Side-chain replacements in a minibinder against a Xanthocytophaga protein-tyrosine-phosphatase

Target phosphatase sequence: MVKILFVCLGNICRSPLAEGIFNHLVVKKGLQNVLISRSAGTADYHIGEPADRRTIKVARKHGIEIHHEGSQLSENDFQEYDYIVAMDHSNYLNITRHPGYISSRAVVVMMRNFDTAASDLNVPDPYFGSMDGFERVYHMLMKANEGFIEFLTEKHHLNKTSGEQ

Starting binder sequence, 86 residues: MSPEDRERYERYAAQFAEFAEEIESLPPGRRLRKAFLDPNMYGLLRRMGFSASEASRFADAFVELYERNGGDLDAALDEILEEIFA

The site combines a hydrophobic patch on the target (V107, V109, F114 and F151) with polar and charged neighbours, including N113, T116, E150, E154 and K155. The starting binder meets it with its second and third helices. All structures and binding effects here, however plausible, are computed predictions and not measurements. Each trial alters the template, meaning the best design so far.

The first trial is Y to F at position 42, in binder helix 2. Predicted binding strength seems lower than for the template. Both rings rest against the target's F114 and F151, so the contacts don't explain why removing the hydroxyl matters. Y42 stays.

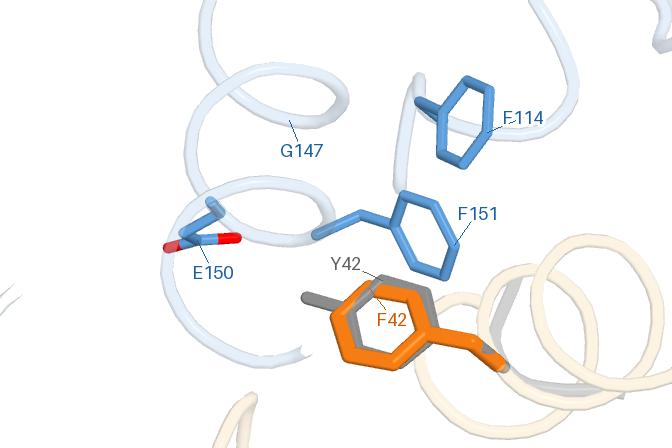
Y to F at position 42, with the old side chain gray, the new one orange, and target residues including F114 and F151 blue. In every panel, a dashed line is a polar contact in that particular model; some don't hold up in repeat predictions, and the text doesn't count them.

Trial 2 combines A to V at position 35, in helix 2, with A to W at position 52, in helix 3. Versus the template, this variant is predicted to be a far weaker binder. Originally A35 grazes the target's V107 and A52 sits against E150, but the variant has no reliable docked position. Added bulk may be the trouble, though neither replacement can be singled out. Both are dropped.

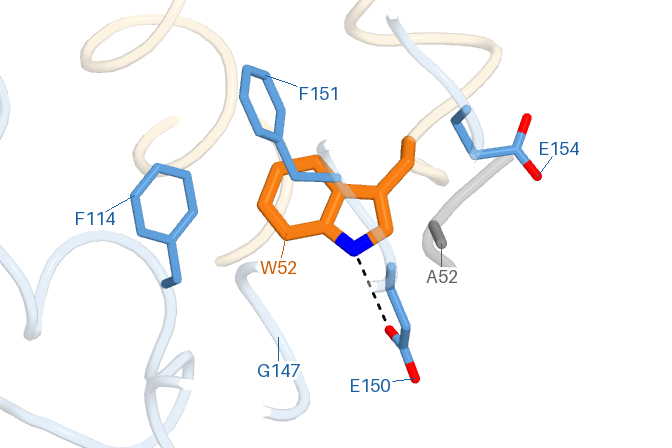
A to W at position 52, with target F114, E150, F151 and E154.

Trial 3 pairs R to D at position 31, in a loop, with R to H at position 46, in helix 2. When you put these into the binder, predicted affinity falls sharply. No dependable complex emerges. In the template, R31 has no consistent partner, while R46 lies against the target's T116 and forms a salt bridge with E150. A shorter, mostly neutral histidine would struggle to keep that bridge, but D31 may also contribute. Both arginines stay.

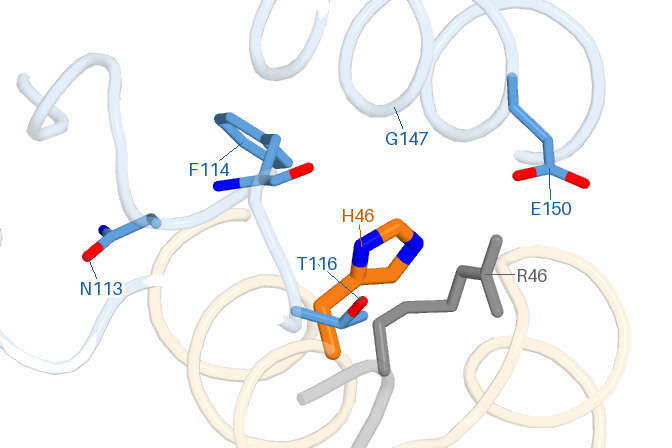
R to H at position 46, with target N113, F114, T116 and E150.

Trial 4 makes D to E at position 38 and P to V at position 39, both in helix 2. The predicted change in binding is an increase. The longer E38 keeps the salt bridge to the target's K155 and also packs against that lysine. V39 retains proline's contacts with V109 and F151 and its backbone hydrogen bond to N113, while trading V107 for F114. Binder S56 loses touch with target E154. Extra reach and a better hydrophobic fit could each help, so the credit stays with the pair. This becomes the template.

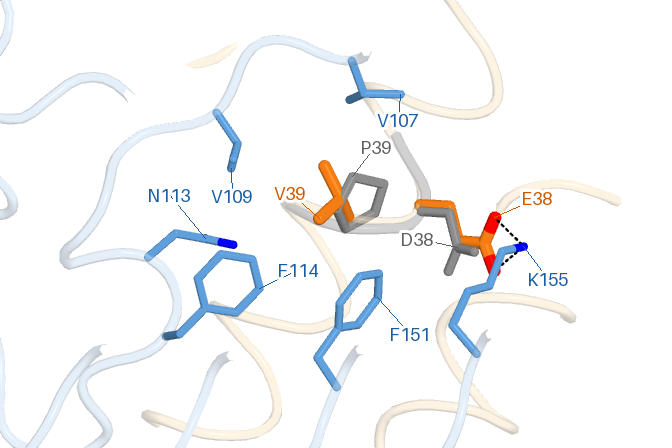
D to E at position 38 and P to V at position 39, with target V107, V109, N113, F114, F151 and K155.

Trial 5 is N to S at position 40, in helix 2. Here predicted binding goes down a long way. N40 only brushes the target's V109 and N113, and serine brushes N113 alone. Binder A35 gains contact with V107, but E38 stops packing on K155, V39 loses its hydrogen bond to N113, and Y42 leaves F114. Serine may therefore act indirectly, by changing how the helix sits. N40 stays.

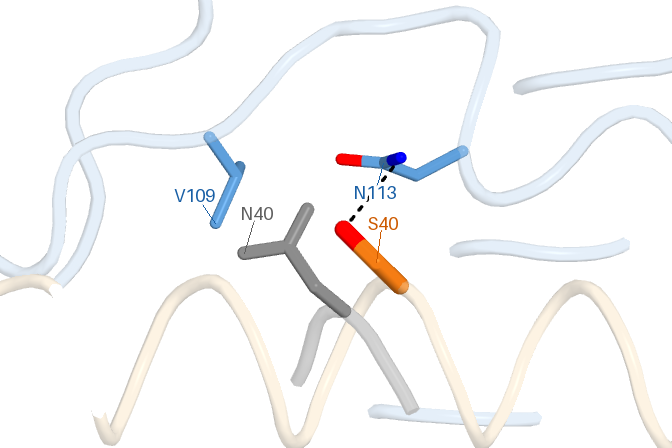
N to S at position 40, with target V109 and N113.

Trial 6 is A to L at position 52, in helix 3. Afterwards, the modelled binder holds on about as tightly as the template does. Alanine just reaches the target's E154 in this template, whereas leucine lies against both E150 and E154. There is room for it, but a greasy side chain presumably gains little between charged glutamates. A52 stays.

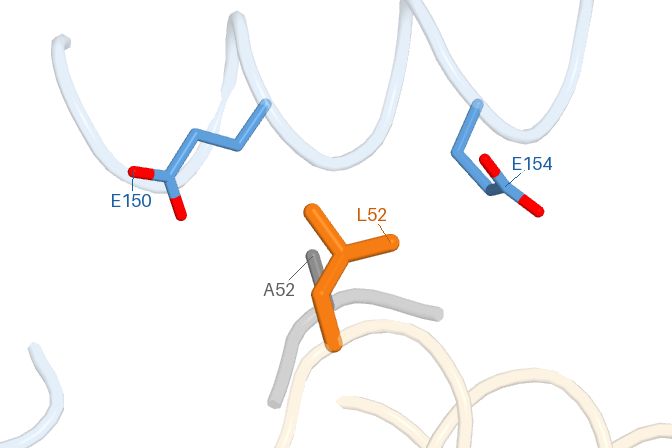
A to L at position 52, with target E150 and E154.

Trial 7 is E to K at position 38, in helix 2. Binding strength for this variant is predicted to be lower than for the template. The new lysine still packs against the target's K155, but the salt bridge gives way to positive charges close together. Since the packing survives, charge is the likely cause. E38 stays.

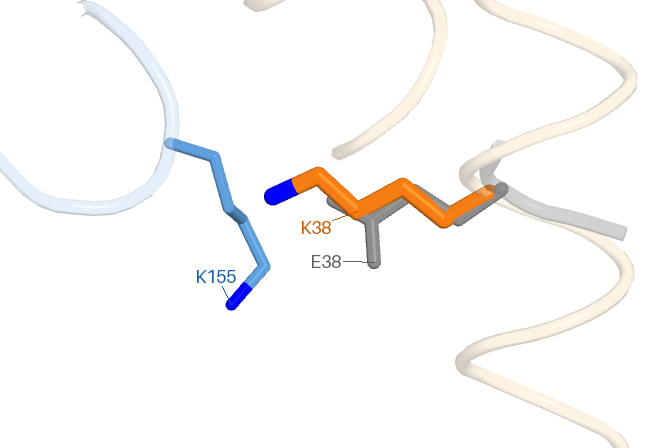
E to K at position 38, with target K155.

Trial 8 combines R to W at loop position 31 with G to L at position 43, in helix 2. Versus the template, the modelled variant is probably the weaker binder. R31 now hydrogen-bonds to the target backbone at S103 and S104; tryptophan keeps only the S104 bond and leans on R105. Leucine presses on N113 and F114, where glycine hardly meets N113.

The binder also shifts. Its L32 reaches target Y101 and its R47 bonds to the D115 backbone, but V39 moves onto V107, losing V109, F114 and the N113 bond. The new contacts apparently fail to make up for that displacement, which either replacement could cause. Neither is kept.

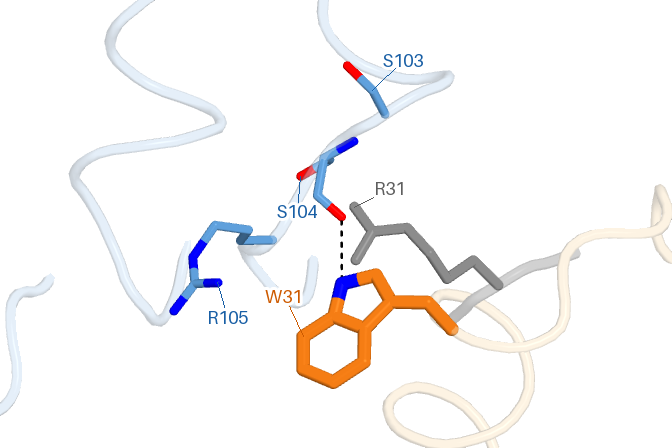
R to W at position 31, with target S103, S104 and R105.

Trial 9 is P to E at position 27, in the loop after helix 1. When you put it into the binder, computed affinity rises. Proline rests on the target's T96 and makes a backbone hydrogen bond with Y101. Glutamate instead hydrogen-bonds to both Y92 and Y101 and packs against Y92. A carboxylate is a good acceptor for tyrosine hydroxyls, which plausibly explains the gain. Binder R33 also picks up the target's A106 backbone, while binder Y42 loses F114. This becomes the template.

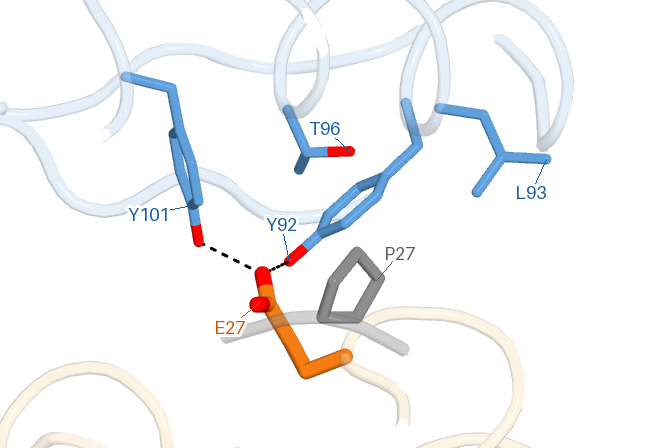
P to E at position 27, with target Y92, L93, T96 and Y101.

Trial 10 is E to N at position 27. The predicted effect on binding is a decrease. The bonds to the target's Y92 and Y101 vanish, and asparagine finds no lasting partner. Being polar seems insufficient here, and glutamate's length, charge or both probably matter. E27 stays.

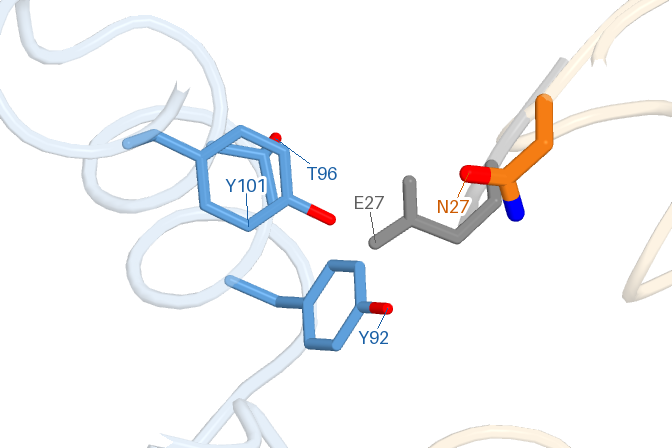
E to N at position 27, with target Y92, T96 and Y101.

Trial 11 is S to R at position 25, in helix 1. Predicted binding stays put. Serine skims the target's H89 and L93, while arginine lies against H89 without adding a hydrogen bond or salt bridge. That contact may be too modest to repay restraining a flexible side chain. S25 stays.

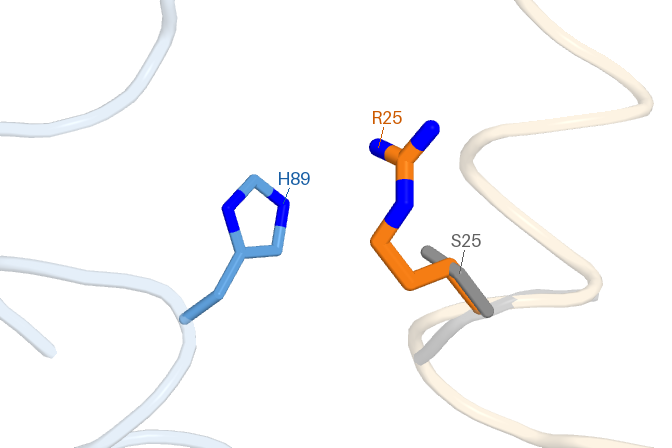
S to R at position 25, with target H89.

Trial 12 pairs F to H at position 36 with Y to F at position 42, both in helix 2. After these replacements, the binder is expected to hold on more loosely than the template does. F36 lightly touches the target's Y92, V107 and V108, and histidine exchanges that for a hydrogen bond to Y92. Position 42 keeps F151, while binder A52 loses its contact with E150. A polar ring may suit the valines poorly, though this pair alone cannot show that. Both are dropped.

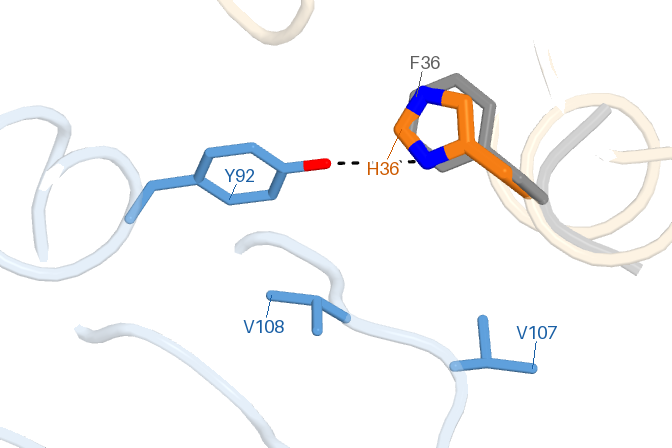
F to H at position 36, with target Y92, V107 and V108.

Trial 13 is S to R at position 53, in helix 3. Predicted binding strength seems level with the template. Neither side chain makes persistent contact with the target, so the added charge probably has nothing to work on. S53 stays.

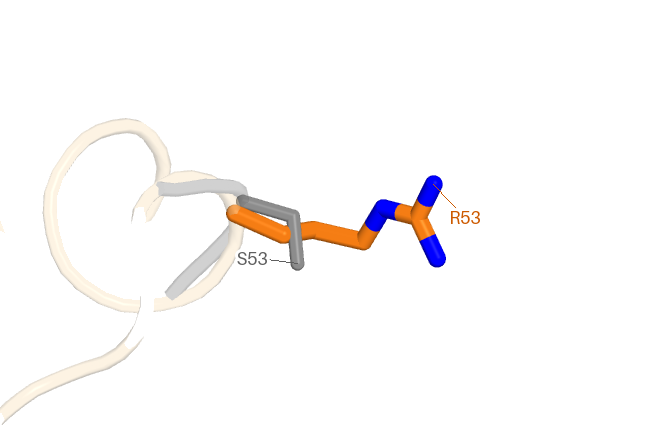
S to R at position 53, with no target residue near enough to draw.

Trial 14 combines A to G at position 35 with N to A at position 40, both in helix 2. Versus the template, this is predicted to be an equally good binder. Position 35 still grazes the target's V107, and A40 grazes only N113. Binder V39 loses its N113 bond, R33 switches from the S104 and A106 backbone to Y101, and E22 gains target L121.

So N40 is not indispensable, at least alongside G35, and losing the N113 bond need not be costly. Alanine favors helices more than serine does, which might explain the contrast with trial 5. The template is unchanged.

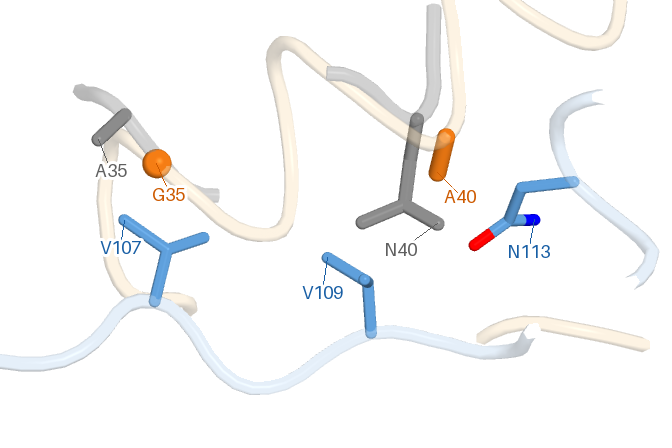
A to G at position 35 and N to A at position 40, with target V107, V109 and N113.

Trial 15 brings together Y to F at position 42 and S to R at position 53. When you put both into the binder, predicted affinity holds. The ring stays on the target's F151, and R53, unlike serine, just reaches E154, without a salt bridge. Neither is carried forward.

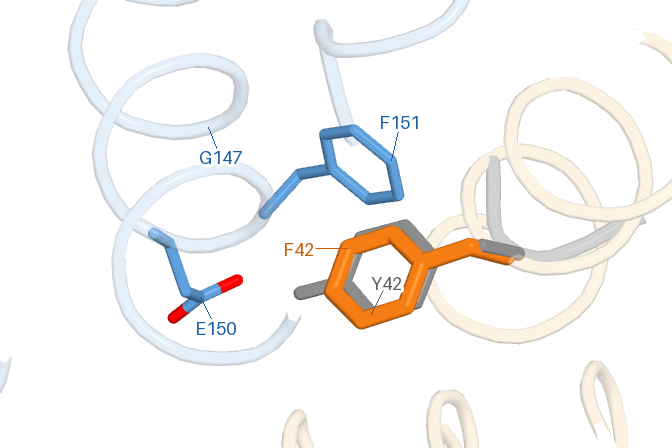
Y to F at position 42, with target G147, E150 and F151.

Trial 16 is Y to F at position 42 alone, on the current template. The prediction is essentially no change in binding. Either ring packs against the target's F151, and binder E22 gains contact with L121. The hydroxyl's value apparently depends on the background, given trial 1. This also points to H36 as the likely liability in trial 12. Y42 stays.

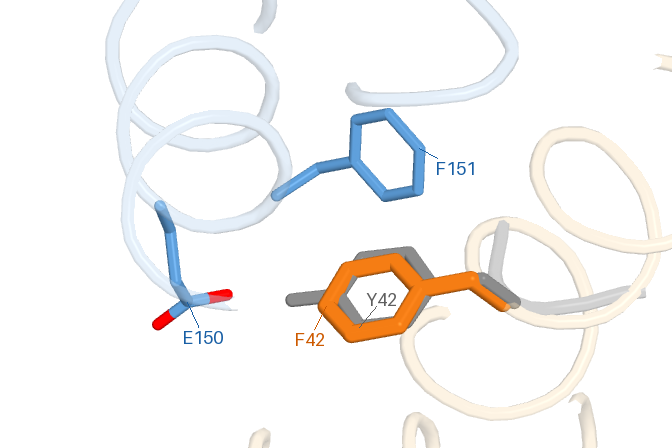
Y to F at position 42, with target E150 and F151.

Trial 17 is V to I at position 39, in helix 2. Computed binding stays where it is. Isoleucine preserves valine's contacts with the target's V109, F114 and F151 and the backbone bond to N113, and also reaches Y83. Valine may already cover the useful part of this patch. V39 stays.

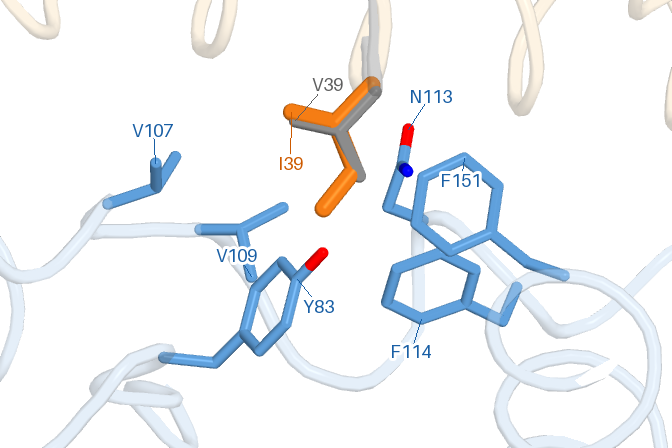
V to I at position 39, with target Y83, V109, N113, F114 and F151.

Trial 18 is Y to H at position 42. Afterwards, the modelled binder grips about as tightly as the template does. Histidine lies against the target's F151 just as tyrosine does, suggesting that several kinds of ring will serve here. Y42 stays.

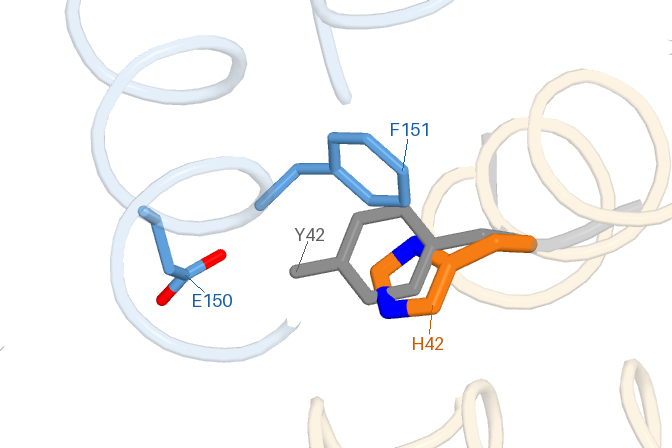
Y to H at position 42, with target E150 and F151.

The best design overall comes from trial 9 and carries P to E at position 27, D to E at position 38 and P to V at position 39. It is predicted to bind far better than the start, with a confidently modelled interface.

Final binder sequence: MSPEDRERYERYAAQFAEFAEEIESLEPGRRLRKAFLEVNMYGLLRRMGFSASEASRFADAFVELYERNGGDLDAALDEILEEIFA

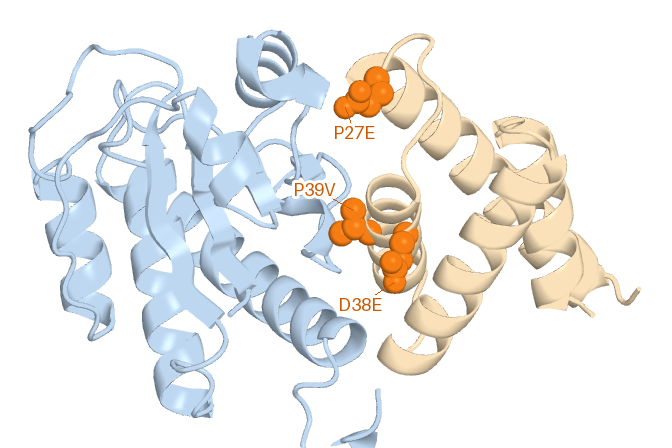
The whole final complex, with the target pale blue, the binder pale orange and side chains that differ from the start as orange spheres.

For this target, the predictions favor a branched hydrophobic residue, V or I, at binder position 39 against target V109, F114 and F151, and a ring at binder position 42 against F151. They favor glutamate at binder position 38 for target K155, and at binder position 27 for target Y92 and Y101.

The best design also uses R46 for target E150, R47 for N113 and the surface around T116, R33 for the S104 and A106 backbone, E22 for H89, and L26 for Y92 and M110. None of these is tested by a single replacement, so their individual worth is uncertain.

On the binder, the predictions argue against lysine at 38, asparagine at 27, serine at 40 and probably histidine at 36. They also disfavor the pairs V35 with W52, D31 with H46, and W31 with L43. Arginine at 25 or 53 and leucine at 52 are tolerated but bring no predicted gain, so extra contact seems worthwhile only where its chemistry matches the target.